# Nanobody replacements against a bacterial PAS domain-containing protein

The target was a bacterial PAS domain-containing protein.

Target sequence: MVDESVIDAFQMMWGKFPEGVMLIDKSRHILAVNAACATLGFAEGMICSKMGSPESHRGCLANKALAEQKAKFRKISMDGKEFVSFWVPVVGQDNIFLHFTVGMMVDYGICEETIEN

Starting nanobody, numbered sequentially along the chain: QVQLVESGGGLVQAGGSLRLSCAASGFTFSDYMMGWYRQAPGKQRELVAAINSGGDPFYADFVKGRFTISRGNAKNTVYLQMNSLSVEDTAVYYCATMKALFNSSPGETYWGQGTQVTVSS

All structures and outcomes here were predicted computationally, and none was tested by experiment.

## 1. L101Y+P106L

Both replacements lay in the binder's third variable loop, CDR3. Leu101 rested on target Met78 and Met104, and Pro106 on target Met22, Cys37 and Phe42.

Computed binding went up, and this candidate became the incumbent, the design to build on. Tyr101 kept target Met78, while Leu106 met target Gly20, Met22, Phe42, Phe100 and Thr101. Leucine may have filled this largely nonpolar patch better, although neither replacement was tested alone.

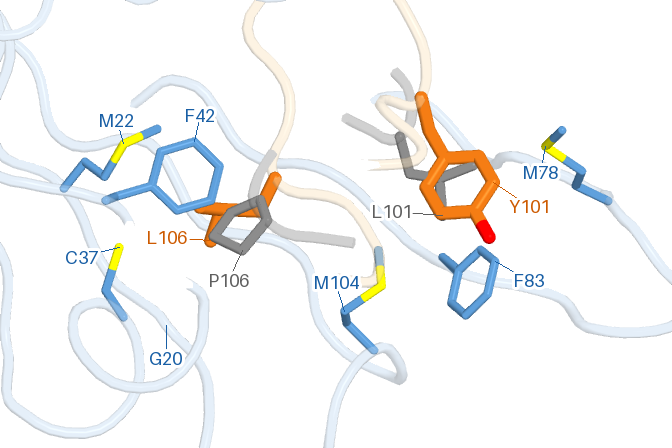
P106L and L101Y near target Met22, Phe42 and Met78, with old side chains gray, new ones orange and target residues blue. Here and below, any dashes link polar atoms that lie close in one sampled model; the text goes by what most predictions agree on, which may be fewer bonds.

## 2. N52S+L106Y

Binder Asn52, in CDR2, lay against target Lys50 and hydrogen-bonded to its backbone. Binder Leu106 occupied the patch around target Met22 and Phe42.

Computed binding hardly moved, so the incumbent stayed. Ser52 lost the hydrogen bond, but Tyr106 bonded to the backbone of target Gly20 and Thr101, and binder Asp56 formed a salt bridge with target Lys50. Gains and losses may have cancelled.

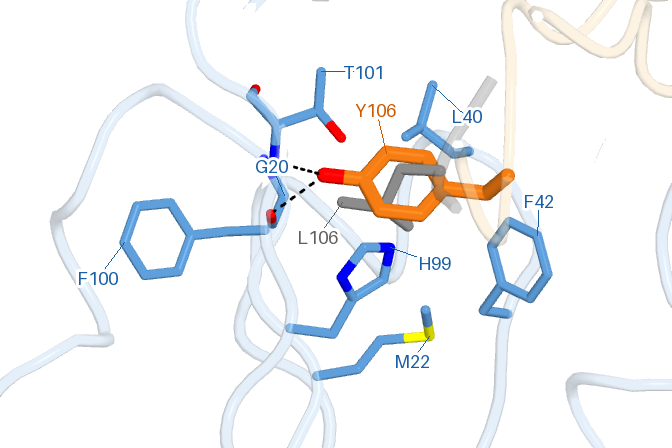
L106Y among target Gly20, Met22, Phe42 and Thr101.

## 3. N103D

In the incumbent's CDR3, Asn103 shared a backbone hydrogen bond with target Ser56 and touched target His57 and Cys60.

The replacement was computed to be roughly neutral and was not kept. Asp103 traded those partners for target Gly59, Trp87 and a salt bridge with Arg74. The charge pair perhaps only repaid the lost contacts and the cost of shedding water.

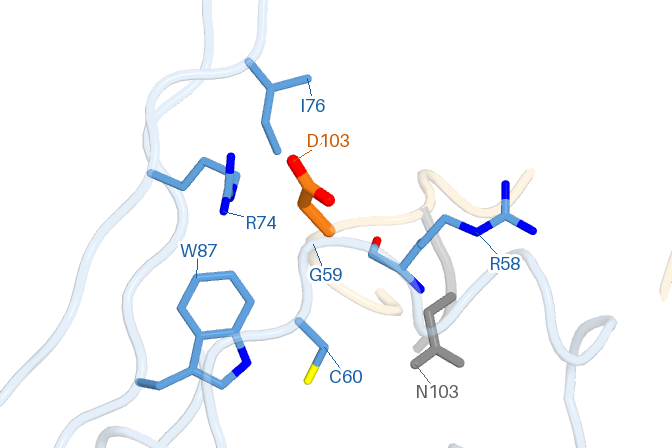
N103D near target Gly59, Arg74 and Trp87, with the old binder laid onto the new pose.

## 4. T109F

Late in CDR3, binder Thr109 sat against target Leu40 and hydrogen-bonded to its backbone.

Computed binding went down sharply, and the candidate was dropped. Its placement on the target was too uncertain to read contacts. Phenylalanine lacks threonine's hydroxyl and is much larger, so a lost bond or crowding could have been responsible.

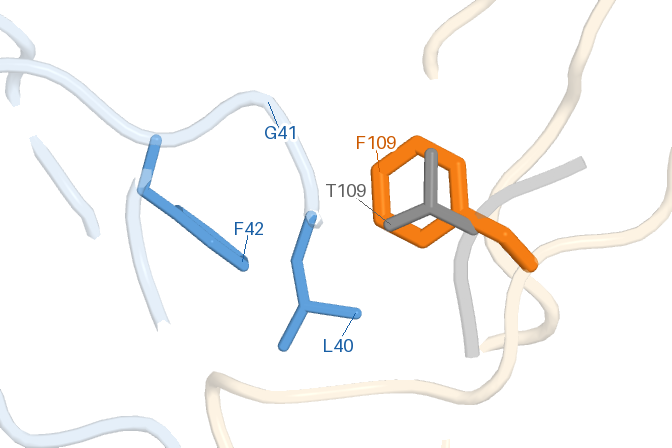
T109F beside target Leu40, Gly41 and Phe42.

## 5. M98G+S104H

Within the binder's CDR3, Met98 covered target Gly41, Phe42 and Met51, whereas Ser104 only grazed target Cys48, Ser49, Ser56 and His99.

This pair was computed to be strongly unfavorable and was discarded. No reliable arrangement of the complex emerged. Glycine may have removed support and loosened the loop, or histidine may have crowded its neighbors.

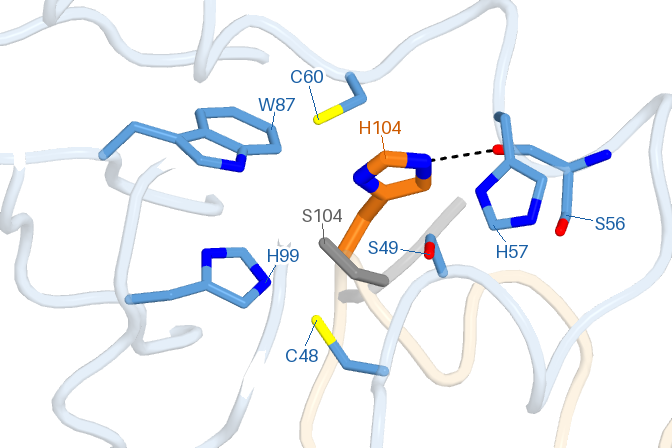
S104H near target Cys48, Ser49, Ser56 and His99.

## 6. N52Y

Binder Asn52 still contacted target Lys50, including a hydrogen bond to its backbone.

With tyrosine there, computed binding went up greatly, giving a new incumbent. Tyr52 lay along target Lys50 and bonded to the backbone of target Ile47, while binder Asp56 formed a salt bridge with that lysine. The bridge had also appeared in candidate 2 without a net gain, so the likelier advantage was tyrosine's combination of a broad ring and a far-reaching hydroxyl.

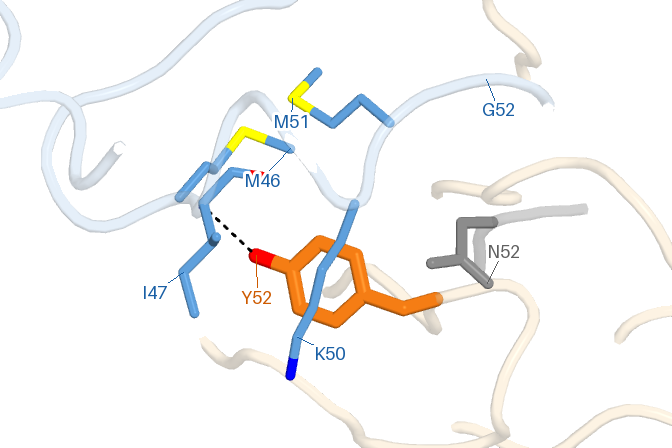
N52Y beside target Ile47, Lys50 and Met51.

## 7. M33H+A50W

Binder Met33, in CDR1, nestled against target Met46 and Met51. Binder Ala50, in CDR2, just brushed target Met46.

The candidate was computed to be very unfavorable, and the incumbent stood. Trp50 reached target Met46, but His33 retained only target Met51, and binder Met98 left target Gly41. A polar ring and a bulky neighbor probably disturbed the fit among the methionines.

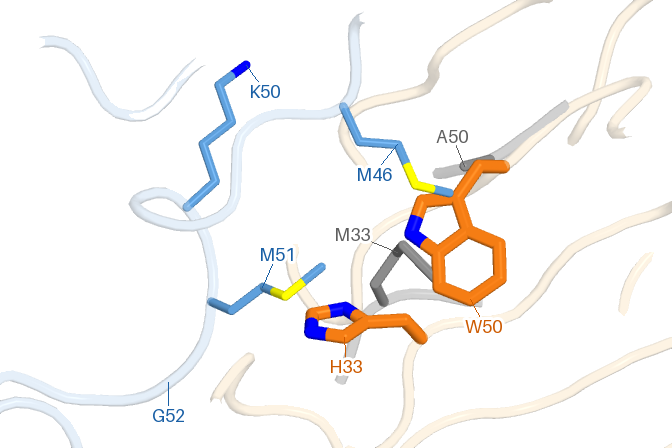
M33H and A50W near target Met46 and Met51.

## 8. A100H+Y101L+G107A

In the binder's CDR3, Ala100 lightly touched target Met51 and Ser56, Tyr101 rested on target Met78, and Gly107 skimmed target Met104.

Together these replacements were computed to be favorable, and all were carried forward. His100 fitted against target Phe42, Met51 and Gly52, bonding to the Met51 backbone. Leu101 kept target Met78, and Ala107 made little contact. Binder Phe102 gained target Arg74, while binder Asn103 gained target Trp87 and a hydrogen bond to Ser85. Histidine plausibly filled unused space, but its contribution was not isolated.

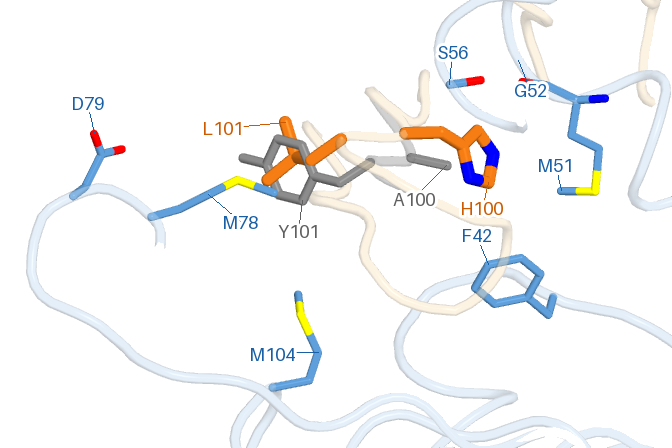
A100H and Y101L near target Phe42, Met51, Gly52 and Met78.

## 9. M98L

Binder Met98 spanned target Gly41, Phe42 and Met51.

Computed binding went down, so methionine stayed. Leu98 held target Gly41 and Phe42 but missed Met51. Leucine is also hydrophobic, but it is shorter and branched, which suggested that reach mattered here.

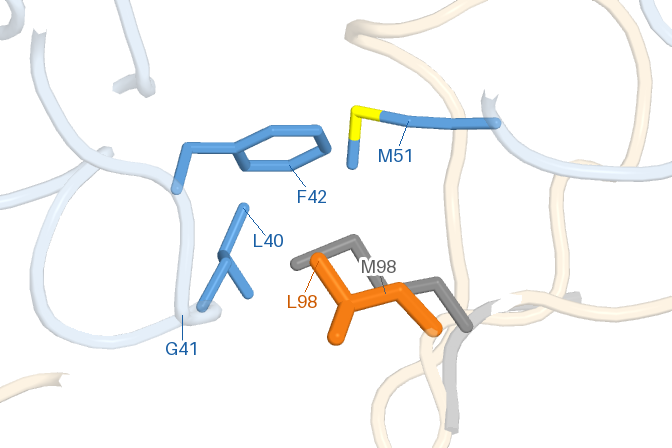
M98L beside target Gly41, Phe42 and Met51.

## 10. F58D+S105R+L106K

Binder Phe58, in CDR2, lay over target Gly45 and Met46. In CDR3, Ser105 hydrogen-bonded to target His99 and Thr101, and Leu106 now sat against target Ile76 and Phe83.

The combination was computed to be unfavorable and was set aside. The binder shifted, leaving Asp58 and Arg105 with only glancing contacts. Lys106 bonded to the backbone of target Met104 but approached the like-charged target Lys81. Charged side chains seemed poor substitutes for nonpolar packing and serine's short-range bonds.

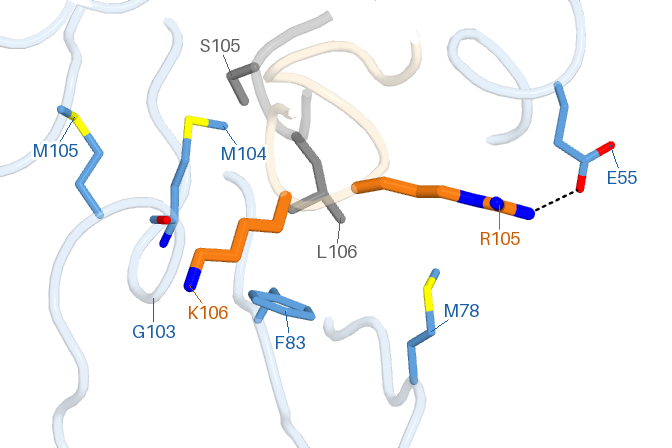
S105R and L106K near target Met78, Phe83 and Met104, with the old binder laid onto the new pose.

## 11. Y52S+H100I+F102R

Binder Tyr52 and His100 bonded to the target backbone at Ile47 and Met51, respectively. Binder Phe102, in CDR3, touched target Gly59, Arg74 and Ile76.

Computed binding went far down, leaving the incumbent in place. Both hydrogen bonds vanished, although Ile100 preserved the packing at its position. Ser52 scarcely reached target Lys50, and Arg102 kept only target Ile76. The missing bonds, and possibly repulsion from target Arg74, could have explained the decline.

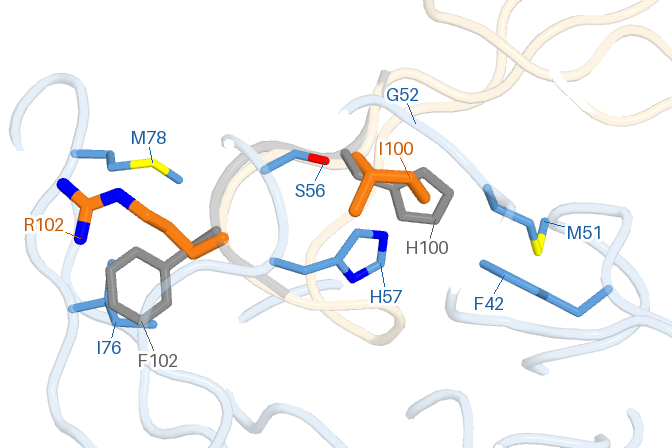
F102R and H100I near target Phe42, Met51 and Ile76.

## 12. Y52E+L106M+E108M

Binder Tyr52 engaged target Ile47, Lys50 and Met51, and Leu106 met target Ile76 and Phe83. Binder Glu108, in CDR3, had only marginal contact with target Met104.

These replacements were computed to be highly unfavorable and were not retained. In a shifted pose, Glu52 kept only target Lys50, Met106 moved toward target Met22 and Phe42, and Met108 remained peripheral. Binder Lys99 gained a salt bridge with target Asp79, apparently too little to offset losing the tyrosine and some packing by binder Met33 and Phe102.

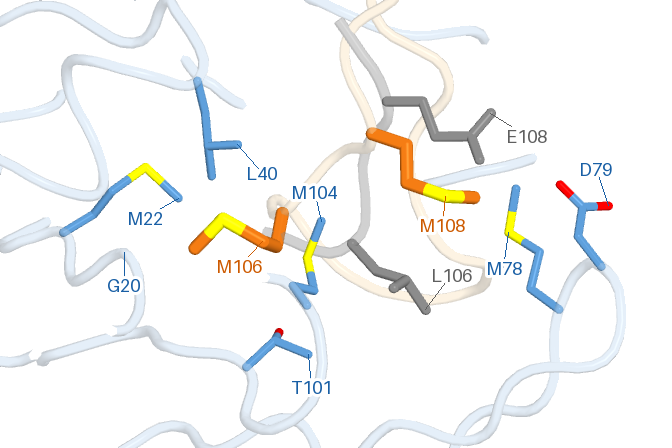
L106M and E108M near target Met22, Asp79 and Met104.

## 13. M33D+S105R+L106F

Binder Met33 contacted target Met46 and Met51, Ser105 bonded to target His99 and Thr101, and Leu106 leaned on target Ile76 and Phe83.

Computed binding went down steeply, and the incumbent remained. As the binder repositioned, Asp33 bonded to the backbone of target Gly52 but lost Met46. Arg105 turned to target Met78, Phe106 made little contact, and binder framework Leu47 left target Ala43 and Met46. As in candidate 10, arginine may have been too large for serine's site.

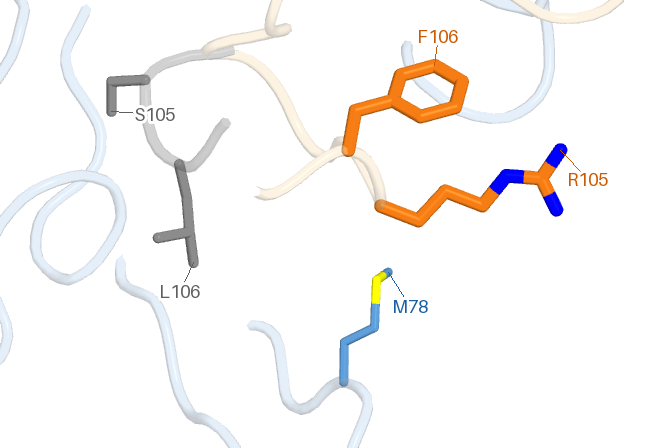
S105R and L106F with target Met78, the old binder laid onto the new pose.

## 14. F58N+M98G+F102W

Binder Phe58 covered target Gly45 and Met46, Met98 spanned target Gly41, Phe42 and Met51, and Phe102 met target Gly59, Arg74 and Ile76.

The set was computed to be strongly unfavorable and went no further. Asn58 made only faint contact, and Gly98 none consistently. Trp102 settled elsewhere, around target Arg28, Cys48 and His57, while binder His100 and Asn103 lost their bonds to target Met51 and Ser85. Tryptophan's new contacts presumably could not repay the packing and bonds removed.

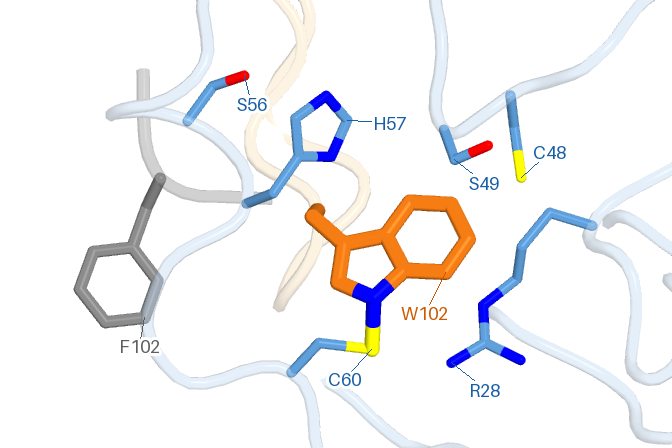
F102W among target Arg28, Cys48, His57 and Cys60.

## 15. M33Y+S104R

Binder Met33 lay against target Met46 and Met51, and binder Ser104 against target Cys48.

Computed binding went down, and neither replacement was adopted. Tyr33 kept both methionines, and Arg104 added target Ser49 and a hydrogen bond to His57. However, binder Phe102 lost target Arg74, and binder Asn103 lost target Ser85 and Trp87. Accommodating arginine may have displaced its loop neighbors, though tyrosine could also have contributed.

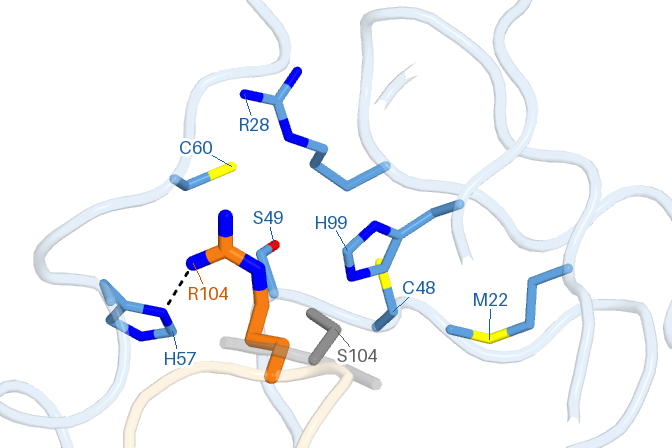
S104R beside target Cys48, Ser49 and His57.

## 16. F58P+M98L

Binder Phe58 rested on target Gly45 and Met46, and binder Met98 on target Gly41, Phe42 and Met51.

This candidate was computed to be very unfavorable and was dropped. The complex could not be modelled with confidence. Because M98L alone had cost less, proline probably added harm by removing the aromatic ring or distorting the backbone.

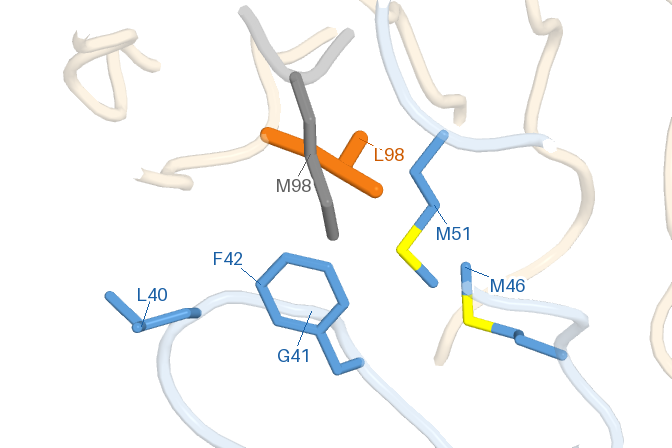
M98L near target Gly41, Phe42, Met46 and Met51.

## 17. L106I

Binder Leu106 touched Ile76 and Phe83 on the target's strands.

Computed binding was essentially unchanged, and leucine stayed. Ile106 kept both partners and added target Thr101 and Met104, but binder Asn103 lost its packing against target His99, and Ser105 its bond to the target Thr101 backbone. The site appeared to tolerate a similar hydrophobic shape.

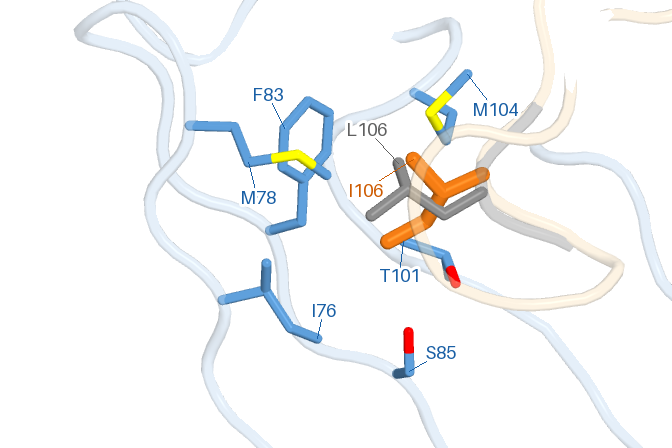
L106I among target Ile76, Phe83, Thr101 and Met104.

## 18. M98E+N103T

Binder Met98 contacted target Gly41, Phe42 and Met51. Binder Asn103 hydrogen-bonded to target Ser56, Ser85 and His99 and lay against Trp87.

Computed binding went down by a wide margin, so the incumbent held. Glu98 retained only target Phe42, Thr103 lost target His99, and binder Tyr52 left target Met51. Placing a charge against nonpolar groups was a likely cost, as was threonine's shorter reach.

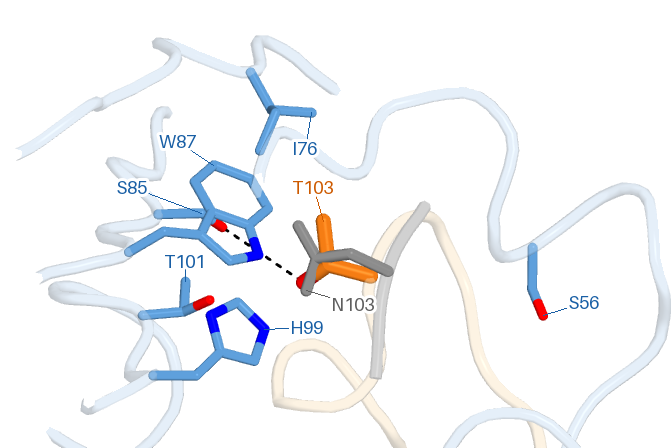
N103T near target Ser56, Ser85, Trp87 and His99.

## 19. Y52L+L106F

Binder Tyr52 bonded to the backbone of target Ile47 and covered target Lys50 and Met51. Binder Leu106 sat on target Ile76 and Phe83.

The pair was computed to be highly unfavorable and was not kept. Leu52 touched only target Lys50, Phe106 moved to target Thr101 and Met104, and binder Met33 and Leu101 lost their methionine partners. Hydrophobicity alone may not have replaced tyrosine's ring and hydroxyl, although phenylalanine could also have upset the fit.

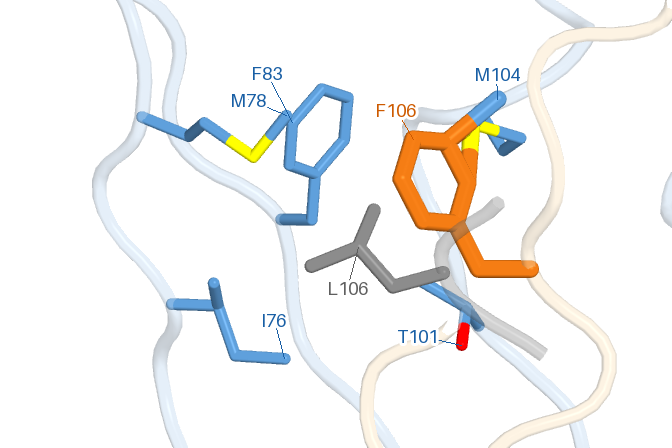
L106F near target Ile76, Phe83, Thr101 and Met104.

## The resulting design and the target's preferences

Candidate 8 was the best overall, with predicted binding far above the start and a confidently modelled interface. It carried N52Y+A100H+P106L+G107A, position 101 having returned to leucine.

Final sequence: QVQLVESGGGLVQAGGSLRLSCAASGFTFSDYMMGWYRQAPGKQRELVAAIYSGGDPFYADFVKGRFTISRGNAKNTVYLQMNSLSVEDTAVYYCATMKHLFNSSLAETYWGQGTQVTVSS

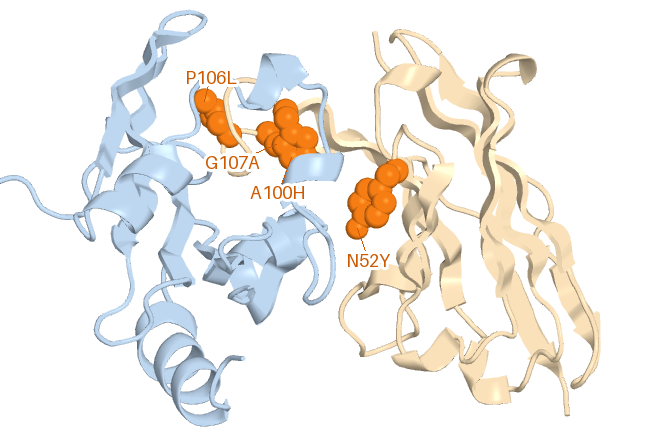
The whole final complex, with the target pale blue, the binder pale orange and side chains that differ from the start as orange spheres.

Along the target's stretch from Leu40 to Gly52, the predictions favored nonpolar packing combined with hydrogen bonds to the backbone. Single replacements gave the clearest support for the binder's hydroxyl-bearing aromatic Tyr52, long hydrophobic Met98 and small polar Thr109. Combined replacements also pointed to His100 for packing and bonding, and to hydrophobic Met33 and Phe58 around target Met46.

Against the target's strands, the predictions favored compact polar residues at binder positions 103 to 105, flanked by hydrophobic Phe102 and leucine or isoleucine at 106. They argued against shortening Met98 or putting a bulky ring at 109 and, less certainly, against acidic residues at binder positions 33, 52, 58 and 98 or arginine at 102, 104 and 105.